Designing a nanobody against Arabidopsis PURU1

The most distinctive residue at this site is a loop aspartate of the target, which hydrogen-bonds to a run of backbone in the nanobody's CDR3. The target is mitochondrial formyltetrahydrofolate deformylase 1 (PURU1) from Arabidopsis thaliana, and the binder is a 121-residue VHH. Nothing here has been measured, as both the structures and the effects on binding are computed.

Target sequence: GESLDSSVSPVLIPGVHVFHCQDAVGIVAKLSDCIAAKGGNILGYDVFVPENNNVFYSRSEFIFDPVKWPRSQVDEDFQTIAQRYGALNSVVRVPSIDPKYKIALLLSKQDHCLVEMLHKWQDGKLPVDITCVISNHERASNTHVMRFLERHGIPYHYVSTTKENKREDDILELVKDTDFLVLARYMQILSGNFLKGYGKDVINIHHGLLPSFKGGYPAKQAFDAGVKLIGATSHFVTEELDSGPIIEQMVESVSHRDNLRSFVQKSEDLEKKCLTRAIKSYCELRVLPYGTNKTVVF

Starting binder: EVQLVESGGGLVQPGGSLRLSCAASGFTFSDHAMAWYRQAPGKGRELVAGITESGWTSYAKSVKGRFTISRDNAKNTLYLQMNSLRPEDTAVYYCAKTGRRYGPFYHFDYWGQGTLVTVSS

The predicted pose of the binder on its target:
């Protein structure tokens, strides 16, 4: 019958669209017209066109009425534009409708990154589903972190590993239903065969400013060396150690007034914040591949 | 271990048709976008067509309307139907799959050995 009128207010929900194609005149106009024609309202729009590559990247944030513009139609409309520009890379996320990314967290002995991620996740600040935690170190069931995992129904899998038996087939089985992996201080190197078998993204935290400080550089070694700047880097894992595309980097000044305890605390604070921010940016479609080993991070 | 095995290449006259197949194994085929690339003698590799895990397709301008990419997830097989072939379509055709995406976008980082397509009278 007649419209229900203004007494029934639409529920507007957020959407995000990211796009990559060969640069051309009018891409932004076409994308924005698509949103506007469906009654959507753009709240943010980021564009990057690198000088020498003749390519276009964008990320738009918008709100829309999912009754007027159903979720599947959003995909179809943006894909039609993608086909116009010969592009395969057009991705929409609608956080209130779309399933959250499923992740597994891998760690060894140190749990500062795990604890931070669990707290942000509990607070609703990390938009993921944590399917499990995997570690090559056993933990007593009465520890704070293990009680947290038990209370929230998150399985903890102890997978005893050695250099001769990394047990990567066991890990692959545990993580087969995840969208990406997070190495929250997992200290065993994942093999090329693992990475190919998993076939999805793996995000790591390194306690240094890559690429300059590849490998281990523990807080004690930095302290003994008398550095004036410490940092942390979160990056994608590749077959080459500490060489994958960087997602997030954080830095902090240190001085002669920082004792070893202060160095360790500052380093751990950088690592947990850096990893958490990288994961959030990834889930919000802010991290886009660029060039051979670079990222656009909107 | 990941394997992509292309077949269906050969010699064909201009205006003819070929259907390429790519048998895939060693990964969950339905979770990955797939693509066909080609490399003509003395030229770099170029994307011909891509297909997402959900079946959405994209084509290079030079083949749009003549080539059709498709997939059969039950058979772990990627196809390229090539119609109205031209001499400039002569190339080695490679099946490719995505690996790690480094974000939401597709990166095609694993390749088959290729199958030769020659279009000449």
């Amino acid at each position: 019958g007649e419209s229900l009128d203004s007494s029934v207010s639409p529920v507007l929900i957020p959407g995000v669209h990211v796009f990559h194609c060969q640069d051309a005149v009018g891409i932004v106009a076409k994308l924005s017209d698509c949103i506007a024609a469906k009654g959507g309202n753009i709240l943010g729009y980021d564009v990057f066109v690198p000088e020498n590559n003749n390519v276009f990247y964008s990320r738009s944030e918008f709100i829309f009425d999912p009754v007027k513009w159903p979720r599947s139609q959003v995909d179809e409309d943006f894909q039609t534009i993608a086909q116009r520009y010969g592009a395969l890379n057009s991705v929409v996320r609608v956080p209130s409708i779309d399933p959250k990314y499923k992740i597994a967290l891998l760690l060894s002995k140190q749990d500062h990154c795990l604890v931070e991620m669990l707290h942000k996740w509990q607070d609703g600040k990390l938009p993921v589903d944590i399917t499990c935690v995997i570690s090559n170190h056993e933990r007593a069931s009465n520890t704070h972190v293990m009680r947290f995992l038990e209370r929230h129904g998150i399985p903890y899998h102890y997978v005893s590993t050695t250099k001769e038996n990394k047990r990567e087939d066991d890990i692959l089985e545990l993580v087969k239903d995840t969208d990406f992996l997070v190495l929250a201080r997992y200290m065993q190197i994942l093999s090329g065969n693992f990475l190919k078998g998993y076939g999805k993204d793996v995000i790591n935290i390194h306690h240094g400013l890559l690429p300059s400080f590849k490998g281990g550089y523990p807080a004690k070694q930095a302290f003994d060396a008398g550095v004036k700047l410490i940092g942390a880097t979160s990056h994608f894992v590749t077959e080459e150690l500490d060489s994958g595309p960087i997602i997030e980097q954080m830095v902090e000044s240190v001085s002669h007034r920082d004792n070893l305890r202060s160095f360790v605390q500052k380093s751990e604070d950088l690592e947990k914040k850096c990893l958490t921010r990288a994961i959030k940016s990834y889930c919000e479609l802010r991290v886009l591949p660029y060039g051979t080993n670079k990222t656009v991070v909107f | 271990e990941v394997q992509l095995v292309e077949s269906g290449g050969g010699l064909v006259q201009p205006g003819g048709s070929l259907r390429l197949s790519c048998a895939a194994s060693g990964f969950t085929f339905s979770d990955h976008a797939m693509a066909w690339y080609r490399q003509a003698p003395g030229k770099g590799r170029e994307l011909v067509a891509g297909i997402t895990e959900s079946g959405w397709t994209s084509y290079a301008k030079s083949v749009k309307g003549r080539f059709t990419i498709s997939r059969d997830n039950a058979k772990n097989t990627l196809y390229l139907q090539m119609n109205s072939l031209r001499p400039e379509d002569t190339a080695v055709y490679y099946c490719a799959k995505t690996g790690r995406r480094y974000g939401p976008f597709y990166h095609f980082d694993y390749w088959g050995q290729g199958t030769l397509v020659t279009v000449s009278s």

Numbering runs sequentially along each chain, without an antibody scheme. At the start, binder Arg101, Tyr102 and Gly103 present their backbone to that aspartate, Asp201. Binder Pro104 and Phe105 sit against a largely hydrophobic target surface that includes Val18, Val91 and Leu288, while CDR2 meets the target helix carrying Gln79 and Gln83 and the loop carrying Leu88. Each mutant is made from the best design so far, called the template, and compared with it.

1. Applied to the starting template, D31S/H32Y/K61E is predicted to be binding-neutral. Positions 31 and 32 in CDR1 have no stable contact with the target before or after. In the framework, Glu61 just grazes target Arg84, which Lys61 does not engage. The charges are complementary, but such a marginal encounter probably offers little. The template stays as it is.

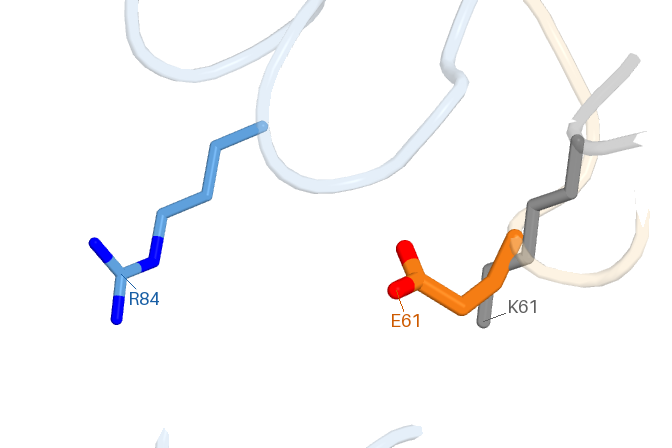
Binder change K61E near target Arg84, with the old side chain in gray, the new one in orange and the target in blue. Only one of the repeated predictions is pictured each time, with dashes for its possible hydrogen bonds; only those that persist from model to model count as bonds in the text.

2. In terms of predicted binding, R100W/H107R is an improvement over the template. In CDR3, Arg100 lies against target Lys200 and forms a salt bridge with Glu239, whereas Trp100 trades these for hydrophobic contact with target Leu195. Binder position 107 rests on target Pro289 as either histidine or arginine. It is tempting to credit the tryptophan, but this mutant cannot separate the two changes. Both go into the new template.

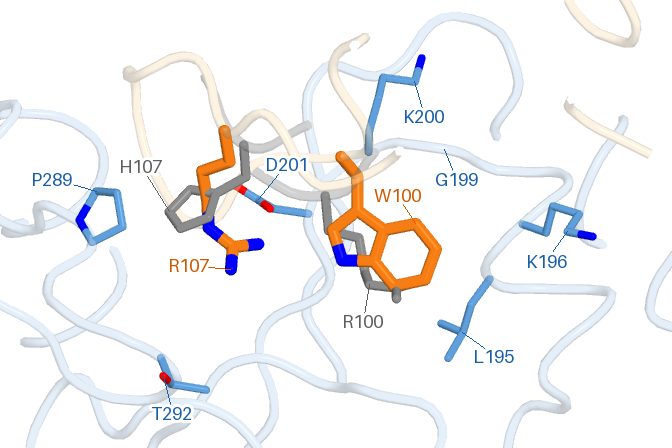
Binder changes R100W/H107R with target residues including Leu195, Lys200 and Pro289.

3. With K97A/W100R, the binder is expected to bind about as tightly as the template. Position 97, at the base of CDR3, has no lasting target contact as lysine or alanine. Returning to Arg100 gives up target Leu195 and recovers the salt bridge to Glu239. Meanwhile, binder Trp56 loses target Gln83 and binder Ser58 loses target Leu88. The gains and losses may cancel, and the template is kept.

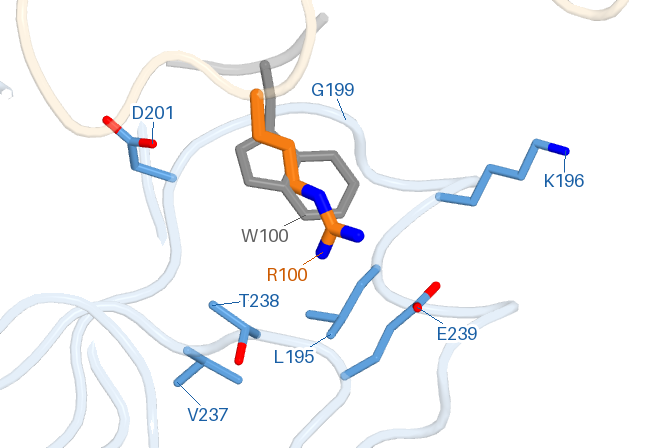
Binder change W100R with target residues including Leu195, Asp201 and Glu239.

4. If the binder undergoes T28D/K97A/W100R, its complex is predicted to form about as readily. This is mutant 3 plus a CDR1 change that makes no stable contact, so Asp28 seems to add little. Here binder Arg100 hydrogen-bonds to the backbone of target Val237, binder Arg107 leaves target Pro289 for the backbone of Gly291, and binder Glu1 forms a salt bridge with target Lys196. These new polar contacts bring no net advantage, and nothing is carried forward.

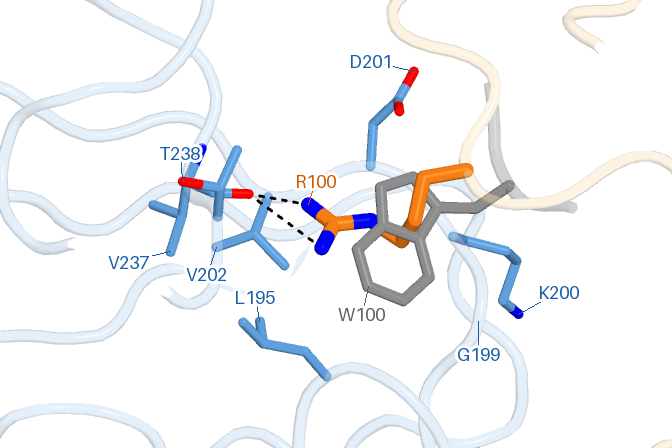
Binder change W100R with target residues including Leu195, Val237 and Thr238.

5. In the K97A mutant, the modelled interaction with the target is weakened. Neither side chain engages the target, so the contacts do not explain the loss. The comparison with mutant 3 is still useful: when the binder has Ala97, arginine appears to serve better than tryptophan at position 100. The template remains mutant 2.

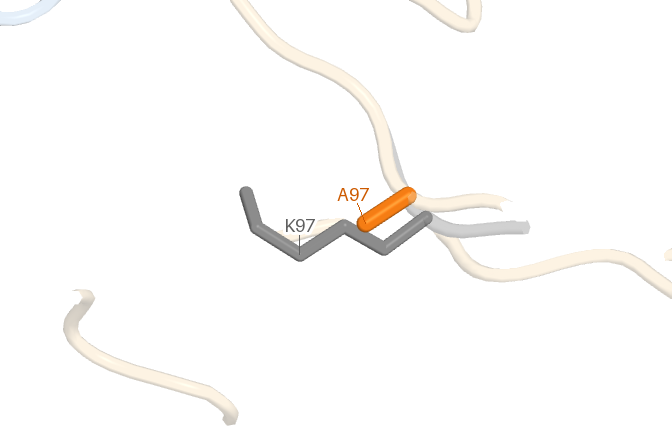
Binder change K97A, with no target residue close enough to draw.

6. Applied to the template, I51S/G103V/F105V strongly disfavors binding in the prediction. The mutant cannot be placed reliably on the target, so only the old contacts offer clues. In CDR3, Phe105 spans target Val18, Phe19, His20, Asn89, Val91, Leu288 and Pro289, a surface that valine is probably too small to cover. Gly103 bonds through its backbone to target Asp201, and a branched side chain could distort that stretch. Ile51 in CDR2 only brushes target Leu88, though serine might disturb the binder's own packing. Any of these could contribute, and all are discarded.

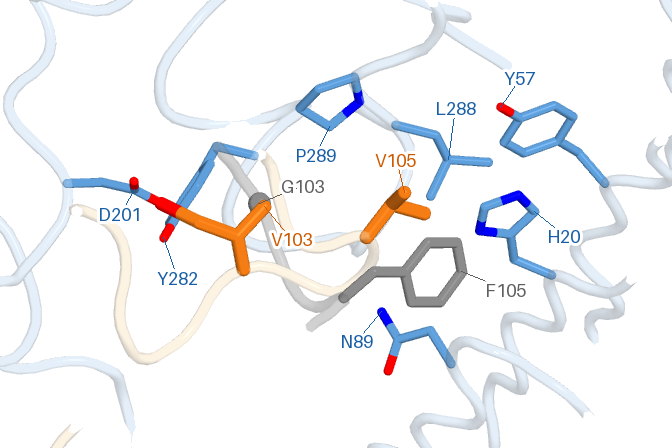
Binder changes G103V/F105V with target residues including His20, Asn89, Asp201 and Leu288.

7. For computed binding, S54K/K61E/K97A/W100R is a step up from the template. Binder Arg100 keeps the contact that tryptophan makes with target Leu195 and also lies along Gly199 and Lys200, a reminder that arginine has a long aliphatic stem as well as a charge. The backbone of binder Arg101 regains its bond to target Asp201, and framework Lys64 bonds to the backbone of target Arg84. Positions 54 (CDR2), 61 and 97 have no stable target contact. Only S54K/K61E separates this from mutant 3, so that pair seems to help, perhaps indirectly. This becomes the template.

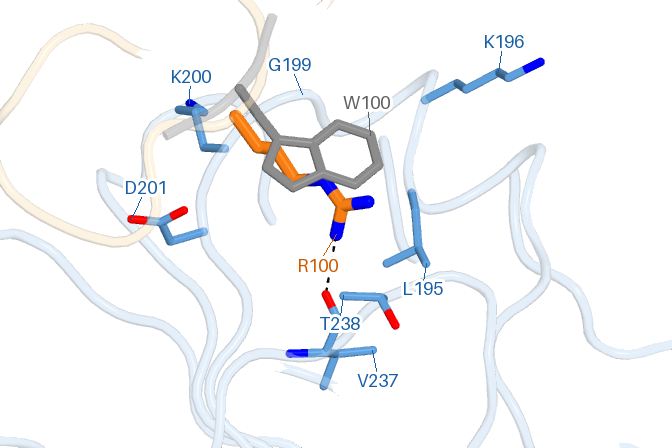
Binder change W100R with target residues including Leu195, Gly199 and Lys200.

8. With T52Y, the binder is expected to bind far less tightly. Thr52 in CDR2 only skims target Leu88. Tyrosine reaches target Gln79 and Leu88 and hydrogen-bonds to the Leu88 backbone, but binder Ser58 loses its packing against target Gly86, Ala87 and Leu88. The likely reading is that the bulky ring props the rest of CDR2 away from this loop, costing more than it adds. Thr52 stays.

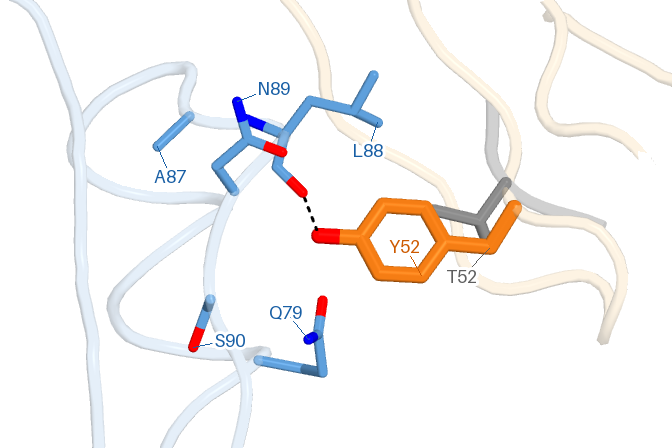
Binder change T52Y with target residues including Gln79, Ala87 and Leu88.

9. If the binder takes on T52N/D109E, the modelled complex forms much less readily. Asn52 touches target Leu88 as lightly as threonine does, and CDR3 position 109 has no stable contact either way. The shifts come elsewhere in CDR3: Arg101 loses its bond to target Asp201, Tyr102 moves from target Pro245 to Pro289, Arg100 swaps packing against target Lys200 for a bond to its backbone, and Arg107 bonds to the backbone of target Thr292. The loop may be seated less well, though the local contacts do not show why. The template is unchanged.

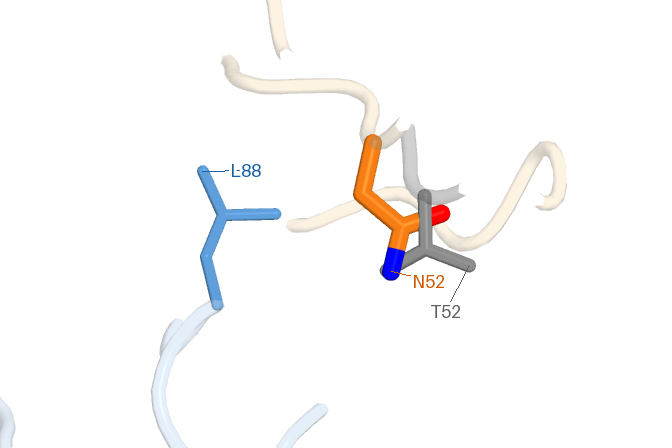
Binder change T52N beside target Leu88.

10. In the T52S/D109E mutant, the predicted interaction is preserved. Binder Ser52 drops the faint contact with target Leu88, binder Glu109 sits near the like-charged target Glu239, and binder Phe105 loses target Val91. Since this differs from mutant 9 only at position 52, asparagine is implicated in that large loss. The position seems to suit a small hydroxyl side chain, even one that hardly meets the target. The template is retained.

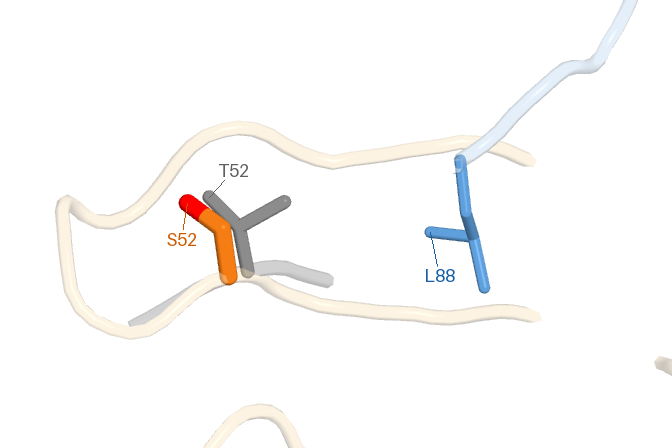
Binder change T52S beside target Leu88.

11. Applied to the template, S58T/T98E/D109Q is computed to be binding-neutral. Like serine, binder Thr58 nestles against target Gly86, Ala87 and Leu88 and bonds to the Ala87 backbone, as one might expect with the hydroxyl retained. CDR3 position 98 stays out of contact, and Gln109 only grazes target Glu239. Binder Arg100 gains a bond to the target Leu195 backbone and binder Tyr106 gains packing with target Asn89, while binder Lys64 and Phe105 lose target Arg84 and Tyr57, respectively. None of the changes is kept.

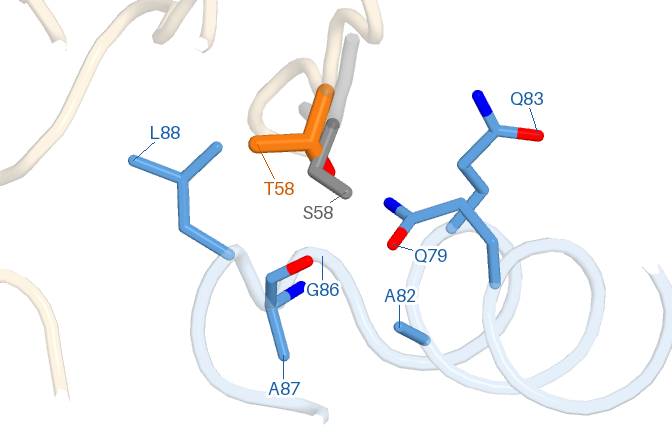
Binder change S58T with target residues including Gly86, Ala87 and Leu88.

12. In terms of predicted binding, D109E is a slight improvement over the template. Binder Asp109 has no stable contact, while the longer glutamate approaches target Glu239, which should if anything repel it. Binder Ser58 also loses its packing against target Gly86, so the contacts do not account for the small gain. The result does support blaming Asn52 in mutant 9. Glu109 joins the template.

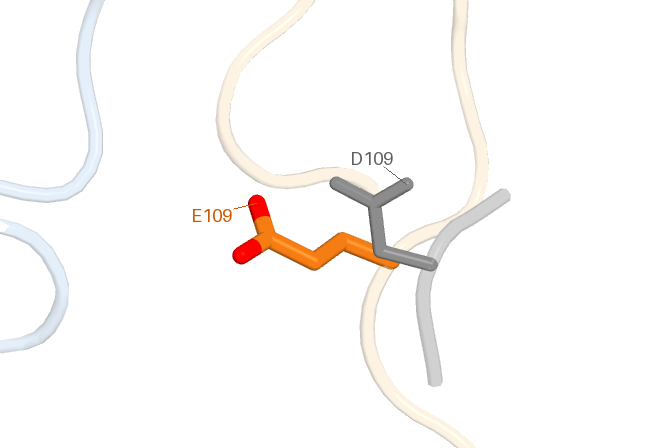
Binder change D109E, with no target residue close enough to draw.

13. With T57K, the binder is expected to hold the target about as tightly. This CDR2 residue hydrogen-bonds to target Gln83 through its own backbone, and the bond survives, which probably explains why such a different side chain is tolerated. Neighboring Ser58 loses its packing against target Ala87 without evident cost. The template keeps Thr57.

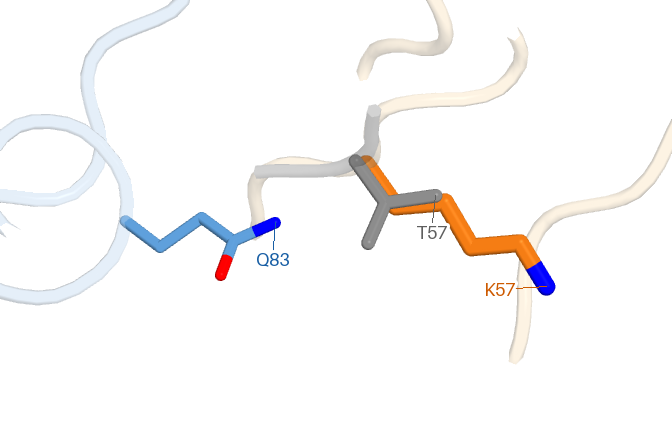
Binder change T57K beside target Gln83.

14. If the binder undergoes S58N/E61D/E109D, its complex is predicted to form less readily. Binder Asn58 still lies against the target loop and bonds to the Ala87 backbone, but lacks the serine's bond to Gly86. Binder Thr52 settles more closely on target Leu88, and framework position 61 remains out of contact. Asp109 removes the approach to target Glu239 and reverses the slightly favorable change of mutant 12. That reversal and a poorer fit at position 58 may both contribute, and the template stands.

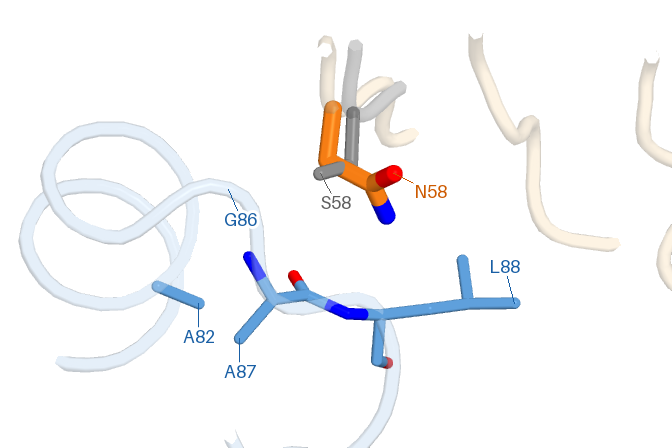
Binder change S58N with target Ala82, Gly86, Ala87 and Leu88.

The best design overall is mutant 12, which carries S54K/K61E/K97A/H107R/D109E relative to the start, with position 100 back at arginine. It is predicted to bind far better than the starting design, and its interface is modelled with confidence.

Final binder: EVQLVESGGGLVQPGGSLRLSCAASGFTFSDHAMAWYRQAPGKGRELVAGITEKGWTSYAESVKGRFTISRDNAKNTLYLQMNSLRPEDTAVYYCAATGRRYGPFYRFEYWGQGTLVTVSS

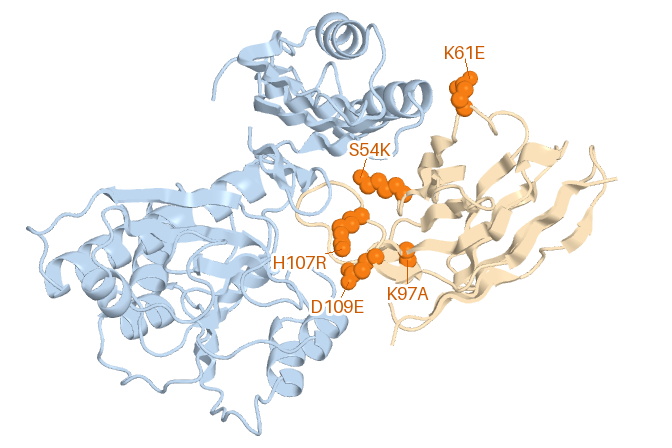
The whole final complex, with the target in pale blue, the binder in pale orange and the side chains that differ from the start as orange spheres.

The predictions favor a binder that keeps the center of its CDR3 intact. The backbone of Arg101 to Gly103 meets target Asp201, the Tyr102 ring lies against target Phe236, Thr238 and Pro245, and Pro104 and a large aromatic at 105 cover the hydrophobic surface around target Val91 and Leu288. Binder Tyr106 and Phe108 add aromatic contact with target Leu88. Most of this rests on modelled contacts, since none of these positions is changed alone. At binder position 100, arginine can both lie along target Lys200 and pair with Glu239, and it is preferred to tryptophan alongside Ala97.

In CDR2, the predictions favor small hydroxyl side chains, threonine or serine, at positions 52 and 58 facing the target's Gly86 to Leu88 loop, with Trp56 against the adjoining helix. They argue against tyrosine or asparagine at 52, the I51S/G103V/F105V and S58N/E61D/E109D combinations, and Ala97 together with Trp100. The retained changes all lie at the edge of the interface or outside it, so the predictions favor preserving the central contacts and varying the positions around them.